User: The target is an AraC family transcriptional regulator from Caballeronia insecticola, possibly just one domain: MASFTTFTQRPSINDMRLSIFALDGVFDTGLTALLDTFATANELAALQGFDAAPVEVNLVGVRRRVRTALGFSAMVEPLSAVRQPDWVVVPARHAN

The starting nanobody is: EVQLVESGGGLVQAGGSLRLSCVASGIMIDDHLMAWYRQPPGNERDWVATIIEDYTDYADSVKGRFTVSRDNAKNTLYLQMNSLEPEDTATYYCWDYFYYIWGQGTLVTVSS

Modelled complex:
Amino acid sequence: MASFTTFTQRPSINDMRLSIFALDGVFDTGLTALLDTFATANELAALQGFDAAPVEVNLVGVRRRVRTALGFSAMVEPLSAVRQPDWVVVPARHAN
Amino acid sequence: EVQLVESGGGLVQAGGSLRLSCVASGIMIDDHLMAWYRQPPGNERDWVATIIEDYTDYADSVKGRFTVSRDNAKNTLYLQMNSLEPEDTATYYCWDYFYYIWGQGTLVTVSS
């Protein structure tokens, strides 16, 4: 079962903050595609000399680790340990 | 103004039950990522339970005894606490991650 949830939309004076909220069973491809996409976008912006601040991406969860659908473990930040996000994305997961 | 207000705490004997409520005002909590935390006396705030849409998860120490749920019509988050133990004594806080807002807490005391 896949789920997506509401984005938080507030003006940010300094930078754009994205939280990727990972639940146990998260599909590896979905998680890594999101991580790679924003990392690549930030790198390309820097290479092109744009003055915009990079997107701050936080991988967050309920515990300190999350187990992916394929069985990998990833370290995550507790929800309360990161700054208030501008956007929250919940990648799809294996519901069973 | 956005507020979360917890209620339902109190004194209960070990083995008893309580239901905590967290009423939201100024926002709609439909399908928000929300959580319950607790702070035992003299200790740090610990995670208890999380809910987003229909997904729930629990700290190992409360799994099977506590149930988090949400009533969107009443804009209220609940924590049903069964089989309470003295180590469950704490101030319980409601948290909405999307708005990054905490309630002021409700005290639960479990006596032996």
């Amino acid at each position: 079962m896949a789920s997506f949830t509401t984005f938080t939309q507030r003006p940010s004076i300094n930078d754009m903050r994205l939280s990727i909220f990972a639940l146990d069973g998260v599909f590896d491809t979905g998680l890594t595609a999101l991580l790679d996409t924003f990392a690549t976008a930030n790198e390309l912006a820097a290479l092109q000399g744009f003055d915009a601040a990079p997107v701050e991406v936080n991988l967050v969860g309920v515990r300190r680790r999350v187990r992916t659908a394929l069985g990998f473990s990833a370290m995550v930040e507790p929800l309360s340990a990161v700054r208030q996000p501008d956007w929250v994305v919940v990648p799809a997961r294996h519901a069973n | 103004e956005v507020q979360l207000v917890e209620s339902g705490g109190g004194l209960v004997q070990a083995g008893g039950s309580l239901r905590l409520s967290c009423v939201a005002s100024g926002i709609m909590i439909d399908d928000h990522l929300m959580a319950w935390y607790r702070q035992p006396p003299g200790n740090e705030r610990d995670w208890v339970a999380t809910i987003i849409e229909d997904y729930t998860d629990y700290a190992d120490s409360v799994k099977g005894r506590f149930t988090v749920s949400r009533d969107n019509a009443k804009n209220t988050l609940y924590l049903q606490m069964n089989s309470l133990e003295p180590e469950d004594t704490a101030t319980y806080y409601c948290w909405d991650y999307f708005y990054y807002i905490w309630g002021q807490g409700t005290l639960v005391t479990v006596s032996s």

Where does it sit?

Model: It covers a hydrophobic patch around target Phe21 and Leu79. CDR3 reaches target Ser19 and the loop from Val82 to Pro85, while CDR2 meets target Arg63 and Arg93. Numbering is sequential along each chain, with no antibody scheme. All structures and effects on binding here are computed predictions, not measurements.

User: Call the best design so far the parent sequence. Binder Ile52 touches target Phe21, and binder Tyr55 touches target Leu23 and Arg93. What's the effect of I52V with Y55D?

Model: Neutral, as predicted, so the parent sequence stays. Val52 touches target Phe21 and Val90, Asp55 adds a salt bridge to target Arg93, and binder Glu53 hydrogen-bonds to target Ser3. These extra contacts bring no evident gain.

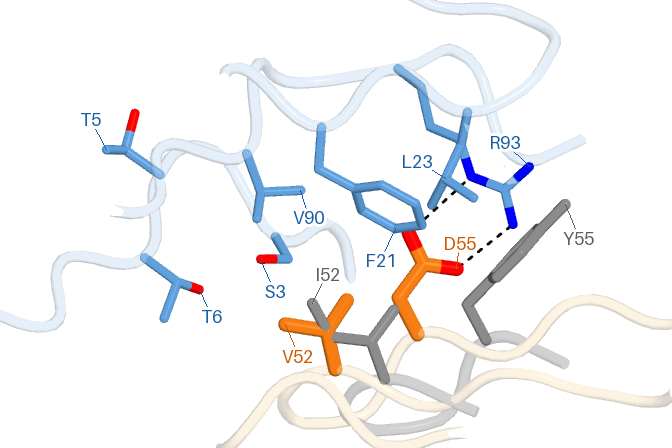
I52V and Y55D near target Phe21, Val90 and Arg93, with old side chains gray, new ones orange and target residues blue. Here and below, any dashes link polar atoms that lie close in one sampled model; the discussion ignores those that don't recur across predictions.

User: Binder Tyr97 hydrogen-bonds to target Ser19 amid Leu79, Val82, Pro85 and Val88, while binder Phe98 touches target Thr5 and Val88. Does Y97H with F98D favour binding or disfavour it?

Model: It strongly disfavours predicted binding, leaving no reliable pose. A carboxylate beside nonpolar target Val88 may be costly, though neither replacement is isolated.

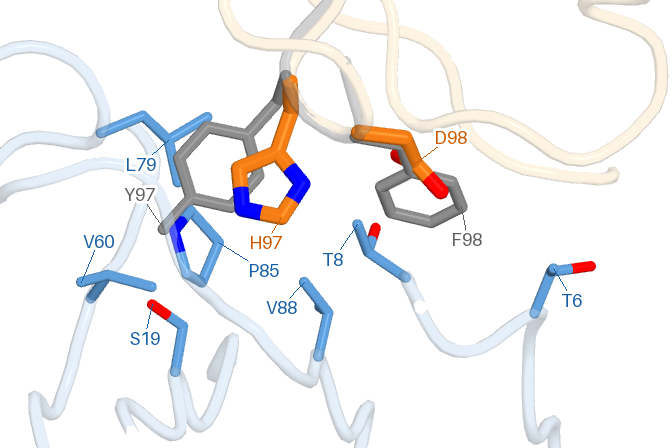
Y97H and F98D overlaid on the parent pose near target Ser19 and Val88.

User: Binder Tyr100 hydrogen-bonds to the target's Val82 backbone and rests against its Gln84. Characterise the effect of Y100Q with Y97W, beside target Ser19.

Model: Unfavourable: modelled binding suffers greatly, and the placement is uncertain. Tryptophan may be too bulky there, while glutamine removes a ring from against the target loop.

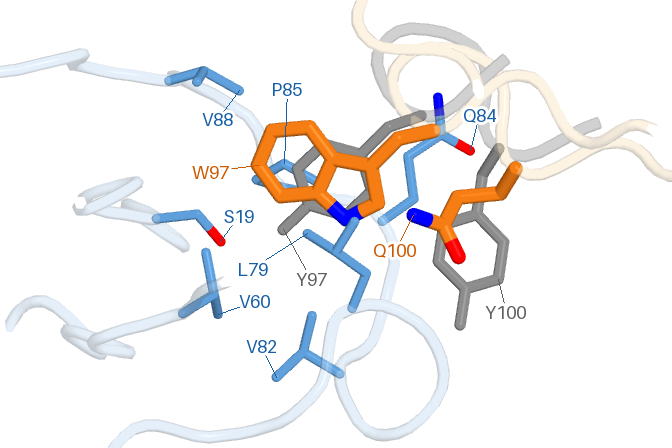
Y97W and Y100Q near target Ser19, Val82 and Gln84.

User: Binder Leu33 contacts target Phe21 and Leu79, and binder Trp95 contacts target Leu79 and Ser80. What does L33E with W95G do to binding?

Model: It sharply weakens predicted binding, and no dependable complex emerges. Adding a charge and deleting a large ring probably spoils the hydrophobic cover over target Leu79.

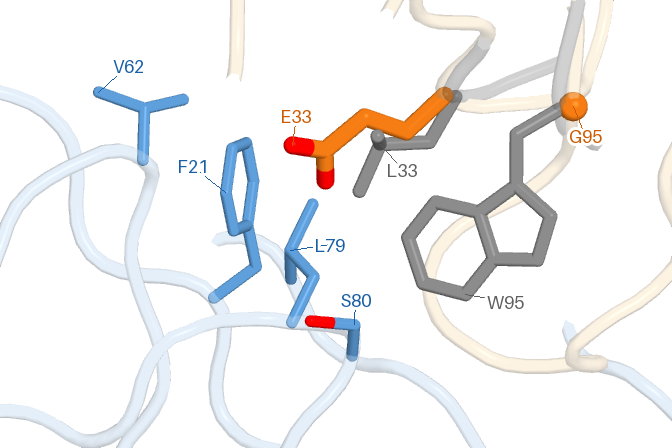
L33E and W95G overlaid on the parent pose near target Phe21 and Leu79.

User: Y97H and Y100F replace the tyrosines bonded to target Ser19 and Val82. Is this variant a stronger binder?

Model: Yes, it is predicted stronger and becomes the parent sequence. His97 keeps the bond to target Ser19 and adds one to the target's Leu79 backbone. Phe100 gives up its hydrogen bond but lies along target Ser80 and Val82 through Pro85. Binder Thr50 takes over from Ile52 against target Phe21, and binder Phe98 trades its packing for a backbone hydrogen bond to target Gln84. A compact polar ring and broader loop coverage may both help.

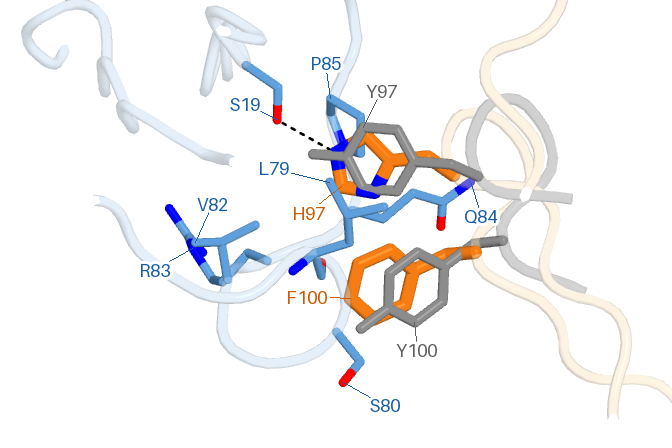
Y97H and Y100F near target Ser19, Leu79 and Val82 through Pro85.

User: Binder Asp57 forms a salt bridge with target Arg63, and binder Phe98 has that backbone bond. Rank D57P with F98L against the parent sequence.

Model: The parent sequence is expected to bind far more strongly. The variant has no convincing pose, perhaps because proline removes the charge pair and constrains CDR2.

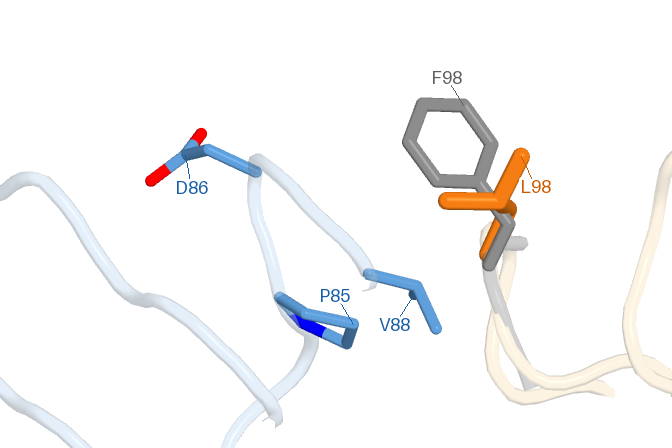
F98L overlaid on the parent pose near target Pro85, Asp86 and Val88.

User: Binder Leu33 sits against target Phe21 and Leu79, and binder Phe98 bonds to target Gln84. What's the effect of L33Y with F98M?

Model: Negative, and heavily so in the prediction. No placement is trustworthy. Tyrosine may crowd the hydrophobic patch, although methionine could contribute.

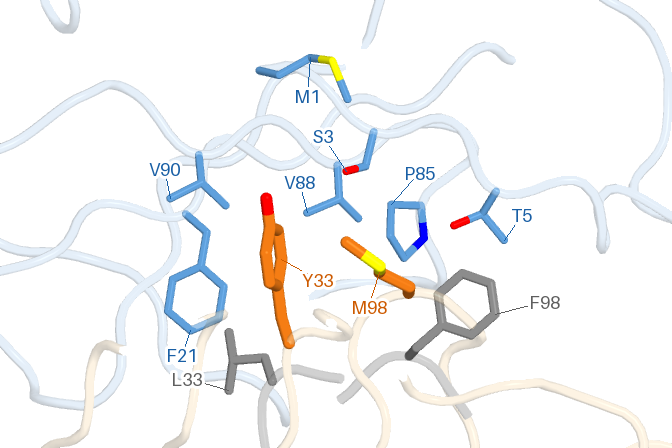
L33Y and F98M near target Phe21, Pro85 and Val88.

User: L33A shortens that same leucine, and F100Y alters the ring along the target loop. Does the pair favour binding or disfavour it?

Model: It greatly disfavours computed binding, and the pose is unresolved. Alanine probably leaves a gap over target Phe21 and Leu79, but the added hydroxyl may also matter.

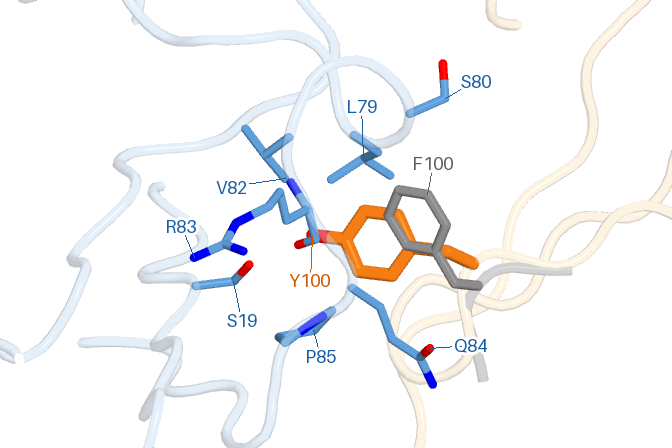
F100Y overlaid on the parent pose near target Ser80 and Val82 through Pro85.

User: Binder Ala35 has no steady target contact, while binder Phe100 lines the loop. Characterise A35G with F100Y.

Model: Unfavourable: predicted binding suffers. Tyr100 hydrogen-bonds to the backbones of target Ser80 and Val82 but leaves Pro85. Binder Trp102 gains target Ser80, while binder Trp95 loses target Leu79. The new bonds may not repay the lost packing, and glycine may loosen the fold.

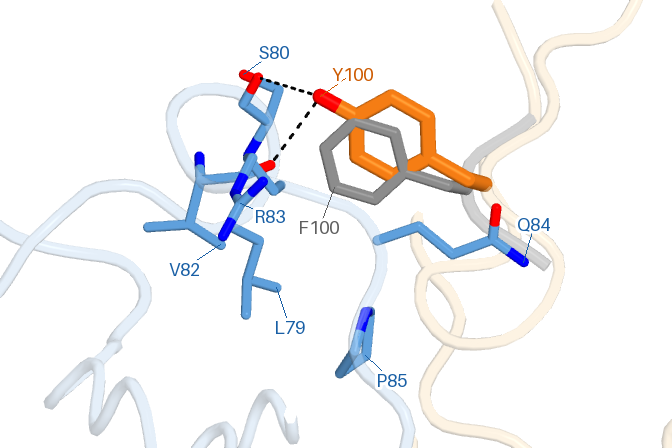
F100Y near target Ser80, Val82 and Pro85.

User: Binder Thr50 touches target Phe21, and binder Asp57 pairs with target Arg63. What does T50Y with D57E do?

Model: It severely weakens modelled binding, with no credible pose. Glutamate keeps the charge, so its added length or tyrosine's bulk may be responsible.

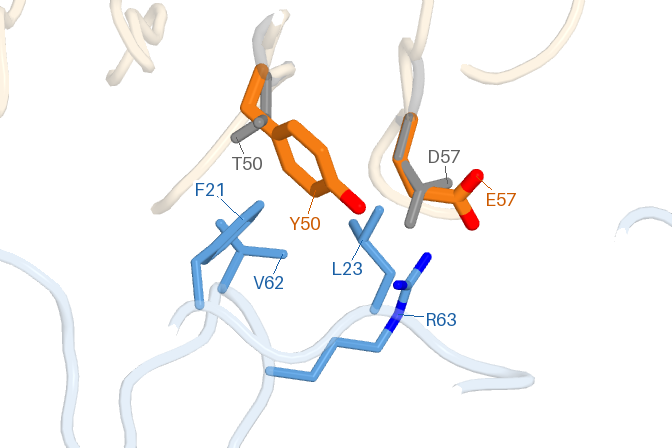
T50Y and D57E overlaid on the parent pose near target Phe21 and Arg63.

User: T50P and F100Y change the contacts with target Phe21 and the loop. Is this variant stronger?

Model: No, it is predicted weaker. Pro50 still touches target Phe21. Tyr100 again bonds to the target backbone but packs only against the target's Val82 and Gln84. Reduced loop coverage or strain from proline could explain it.

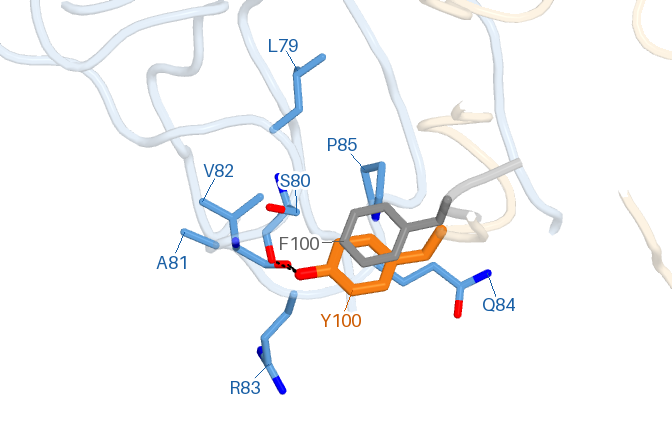
F100Y near target Ser80, Val82 and Gln84.

User: At those same two contacts, rank T50M with F100H against the parent sequence.

Model: The parent sequence has stronger predicted binding. The pose shifts: Met50 keeps target Phe21, His100 bonds to the target's Val82 backbone and touches its Arg83, and binder Phe98 loses its bond to target Gln84. The smaller polar ring probably covers the loop less well, though methionine may drive the shift.

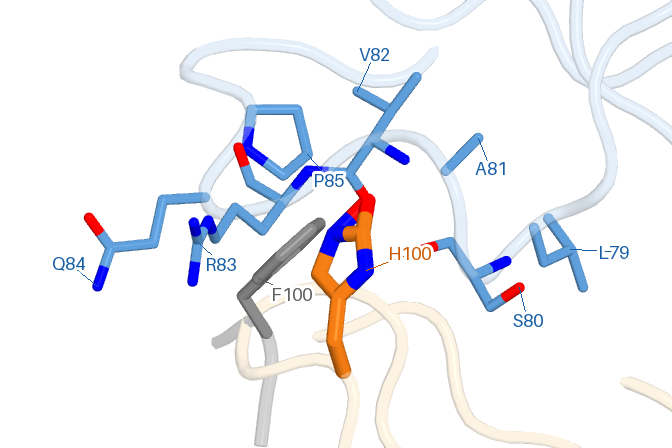
F100H near target Val82, Arg83 and Gln84.

User: T50K and D57F replace the residues meeting target Phe21 and Arg63. What's their effect?

Model: Negative, by a wide computed margin. The complex is poorly defined, plausibly because lysine brings charge to a hydrophobic patch while phenylalanine removes a salt bridge.

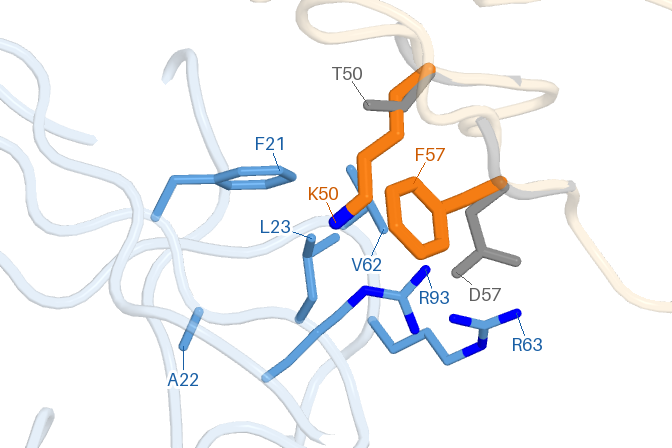
T50K and D57F overlaid on the parent pose near target Phe21 and Arg63.

User: Binder Tyr55 now only grazes target Arg93, as binder Tyr99 does target Gln84. Does Y55F with Y99F favour binding or disfavour it?

Model: It disfavours predicted binding. Phe55 rests against target Leu23 and Arg93, and Phe99 remains marginal. These contacts don't explain the decline.

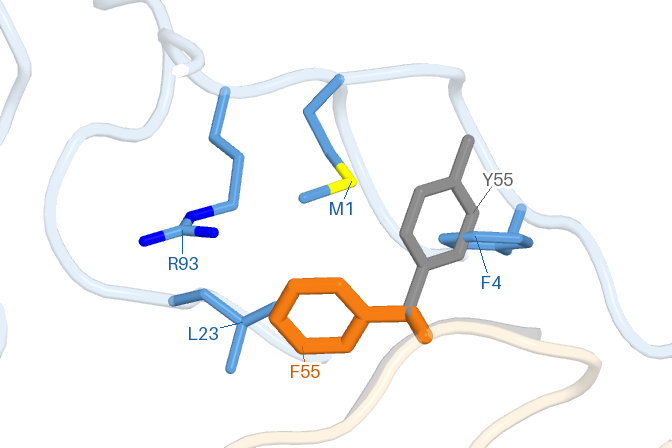
Y55F near target Leu23 and Arg93, with the parent overlaid on the variant's pose.

User: Characterise Y55E with F98N, at that light contact with target Arg93 and the backbone bond to target Gln84.

Model: Favourable: modelled binding improves, and both replacements enter the parent sequence. Glu55 forms a salt bridge with target Arg93, and Asn98 keeps the backbone bond, which needs no aromatic ring. The charge pair may help, but binder Asp55 also makes it without a net gain, so glutamate's reach or the polar Asn98 could matter.

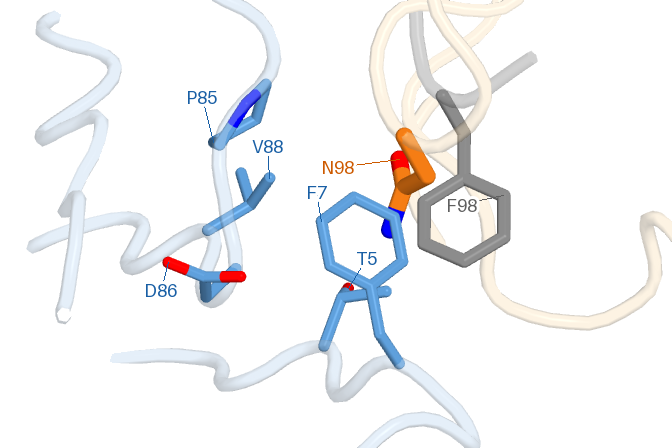
F98N near target Pro85, Asp86 and Val88.

User: Binder His32 has no consistent target contact, and binder Ala59 just brushes target Arg63. What does H32Y with A59W do?

Model: It weakens predicted binding drastically, leaving the placement unclear. Tryptophan may crowd target Arg63, or tyrosine may disturb CDR1.

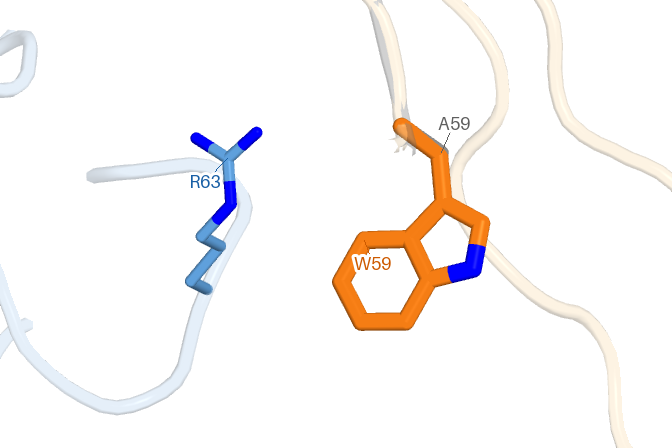
A59W overlaid on the parent pose beside target Arg63.

User: Binder Ala35 hardly reaches target Leu79, and binder Tyr99 only skims target Gln84. Is the A35V, Y99Q variant stronger?

Model: Yes, it is computed to be stronger and becomes the parent sequence. Gln99 makes a backbone hydrogen bond to target Gln84, while Val35 stays at the fringe of target Leu79. Glutamine may let CDR3 settle, and valine may firm up the binder's own packing.

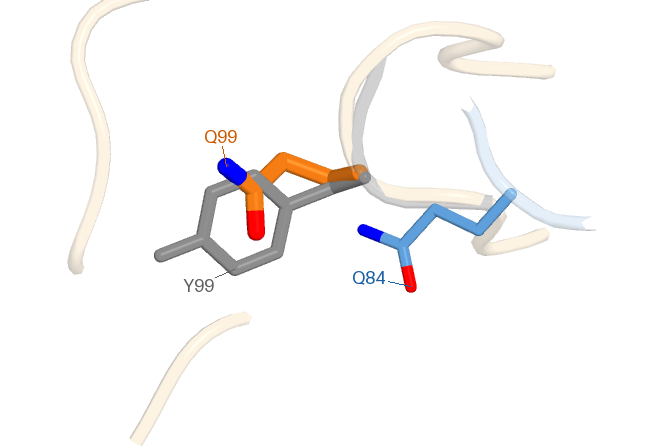
Y99Q beside target Gln84.

User: Binder His97 bonds to target Ser19 and Leu79, and binder Asn98 to target Gln84. Rank H97Y with N98F against the parent sequence.

Model: The parent sequence is predicted to bind far more strongly, and the variant lacks a reliable pose. Losing histidine's paired hydrogen bonds may contribute. Both restored residues occur in the starting design, so their fit apparently depends on their neighbours.

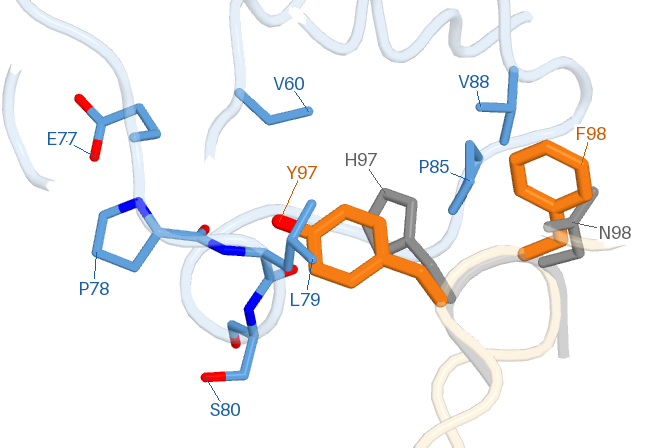
H97Y and N98F overlaid on the parent pose near target Leu79, Pro85 and Val88.

User: Which design is best overall?

Model: The one carrying A35V, Y55E, Y97H, F98N, Y99Q and Y100F: EVQLVESGGGLVQAGGSLRLSCVASGIMIDDHLMVWYRQPPGNERDWVATIIEDETDYADSVKGRFTVSRDNAKNTLYLQMNSLEPEDTATYYCWDHNQFIWGQGTLVTVSS

Its predicted binding is far better than the start's, with moderate confidence in the interface.

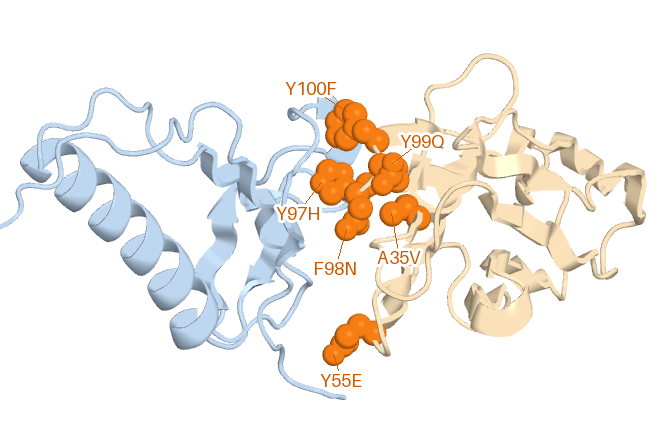
The final complex, with the target pale blue, the binder pale orange and side chains that differ from the start as orange spheres.

User: What does this target want from a binder?

Model: The predictions favour uncharged, closely fitting cover over target Phe21 and Leu79, from binder Leu33, Thr50 and Trp95. In CDR3 they favour a compact hydrogen-bonding histidine at 97, polar residues at 98 and 99 with backbone bonds to target Gln84, and a nonpolar phenylalanine at 100 along the loop. At the edges, binder Trp47 meets target Val62 and Arg63, and acidic binder Glu55 pairs with target Arg93.

They argue against charge or large size changes at binder 33, bulk, charge or proline at 50, glycine at 95, tryptophan at 97 and polar replacements at 100. Variants replacing binder Asp57 also fare badly, although its salt bridge is not among the final contacts. Every replacement comes paired with another, so each single-position preference remains an inference.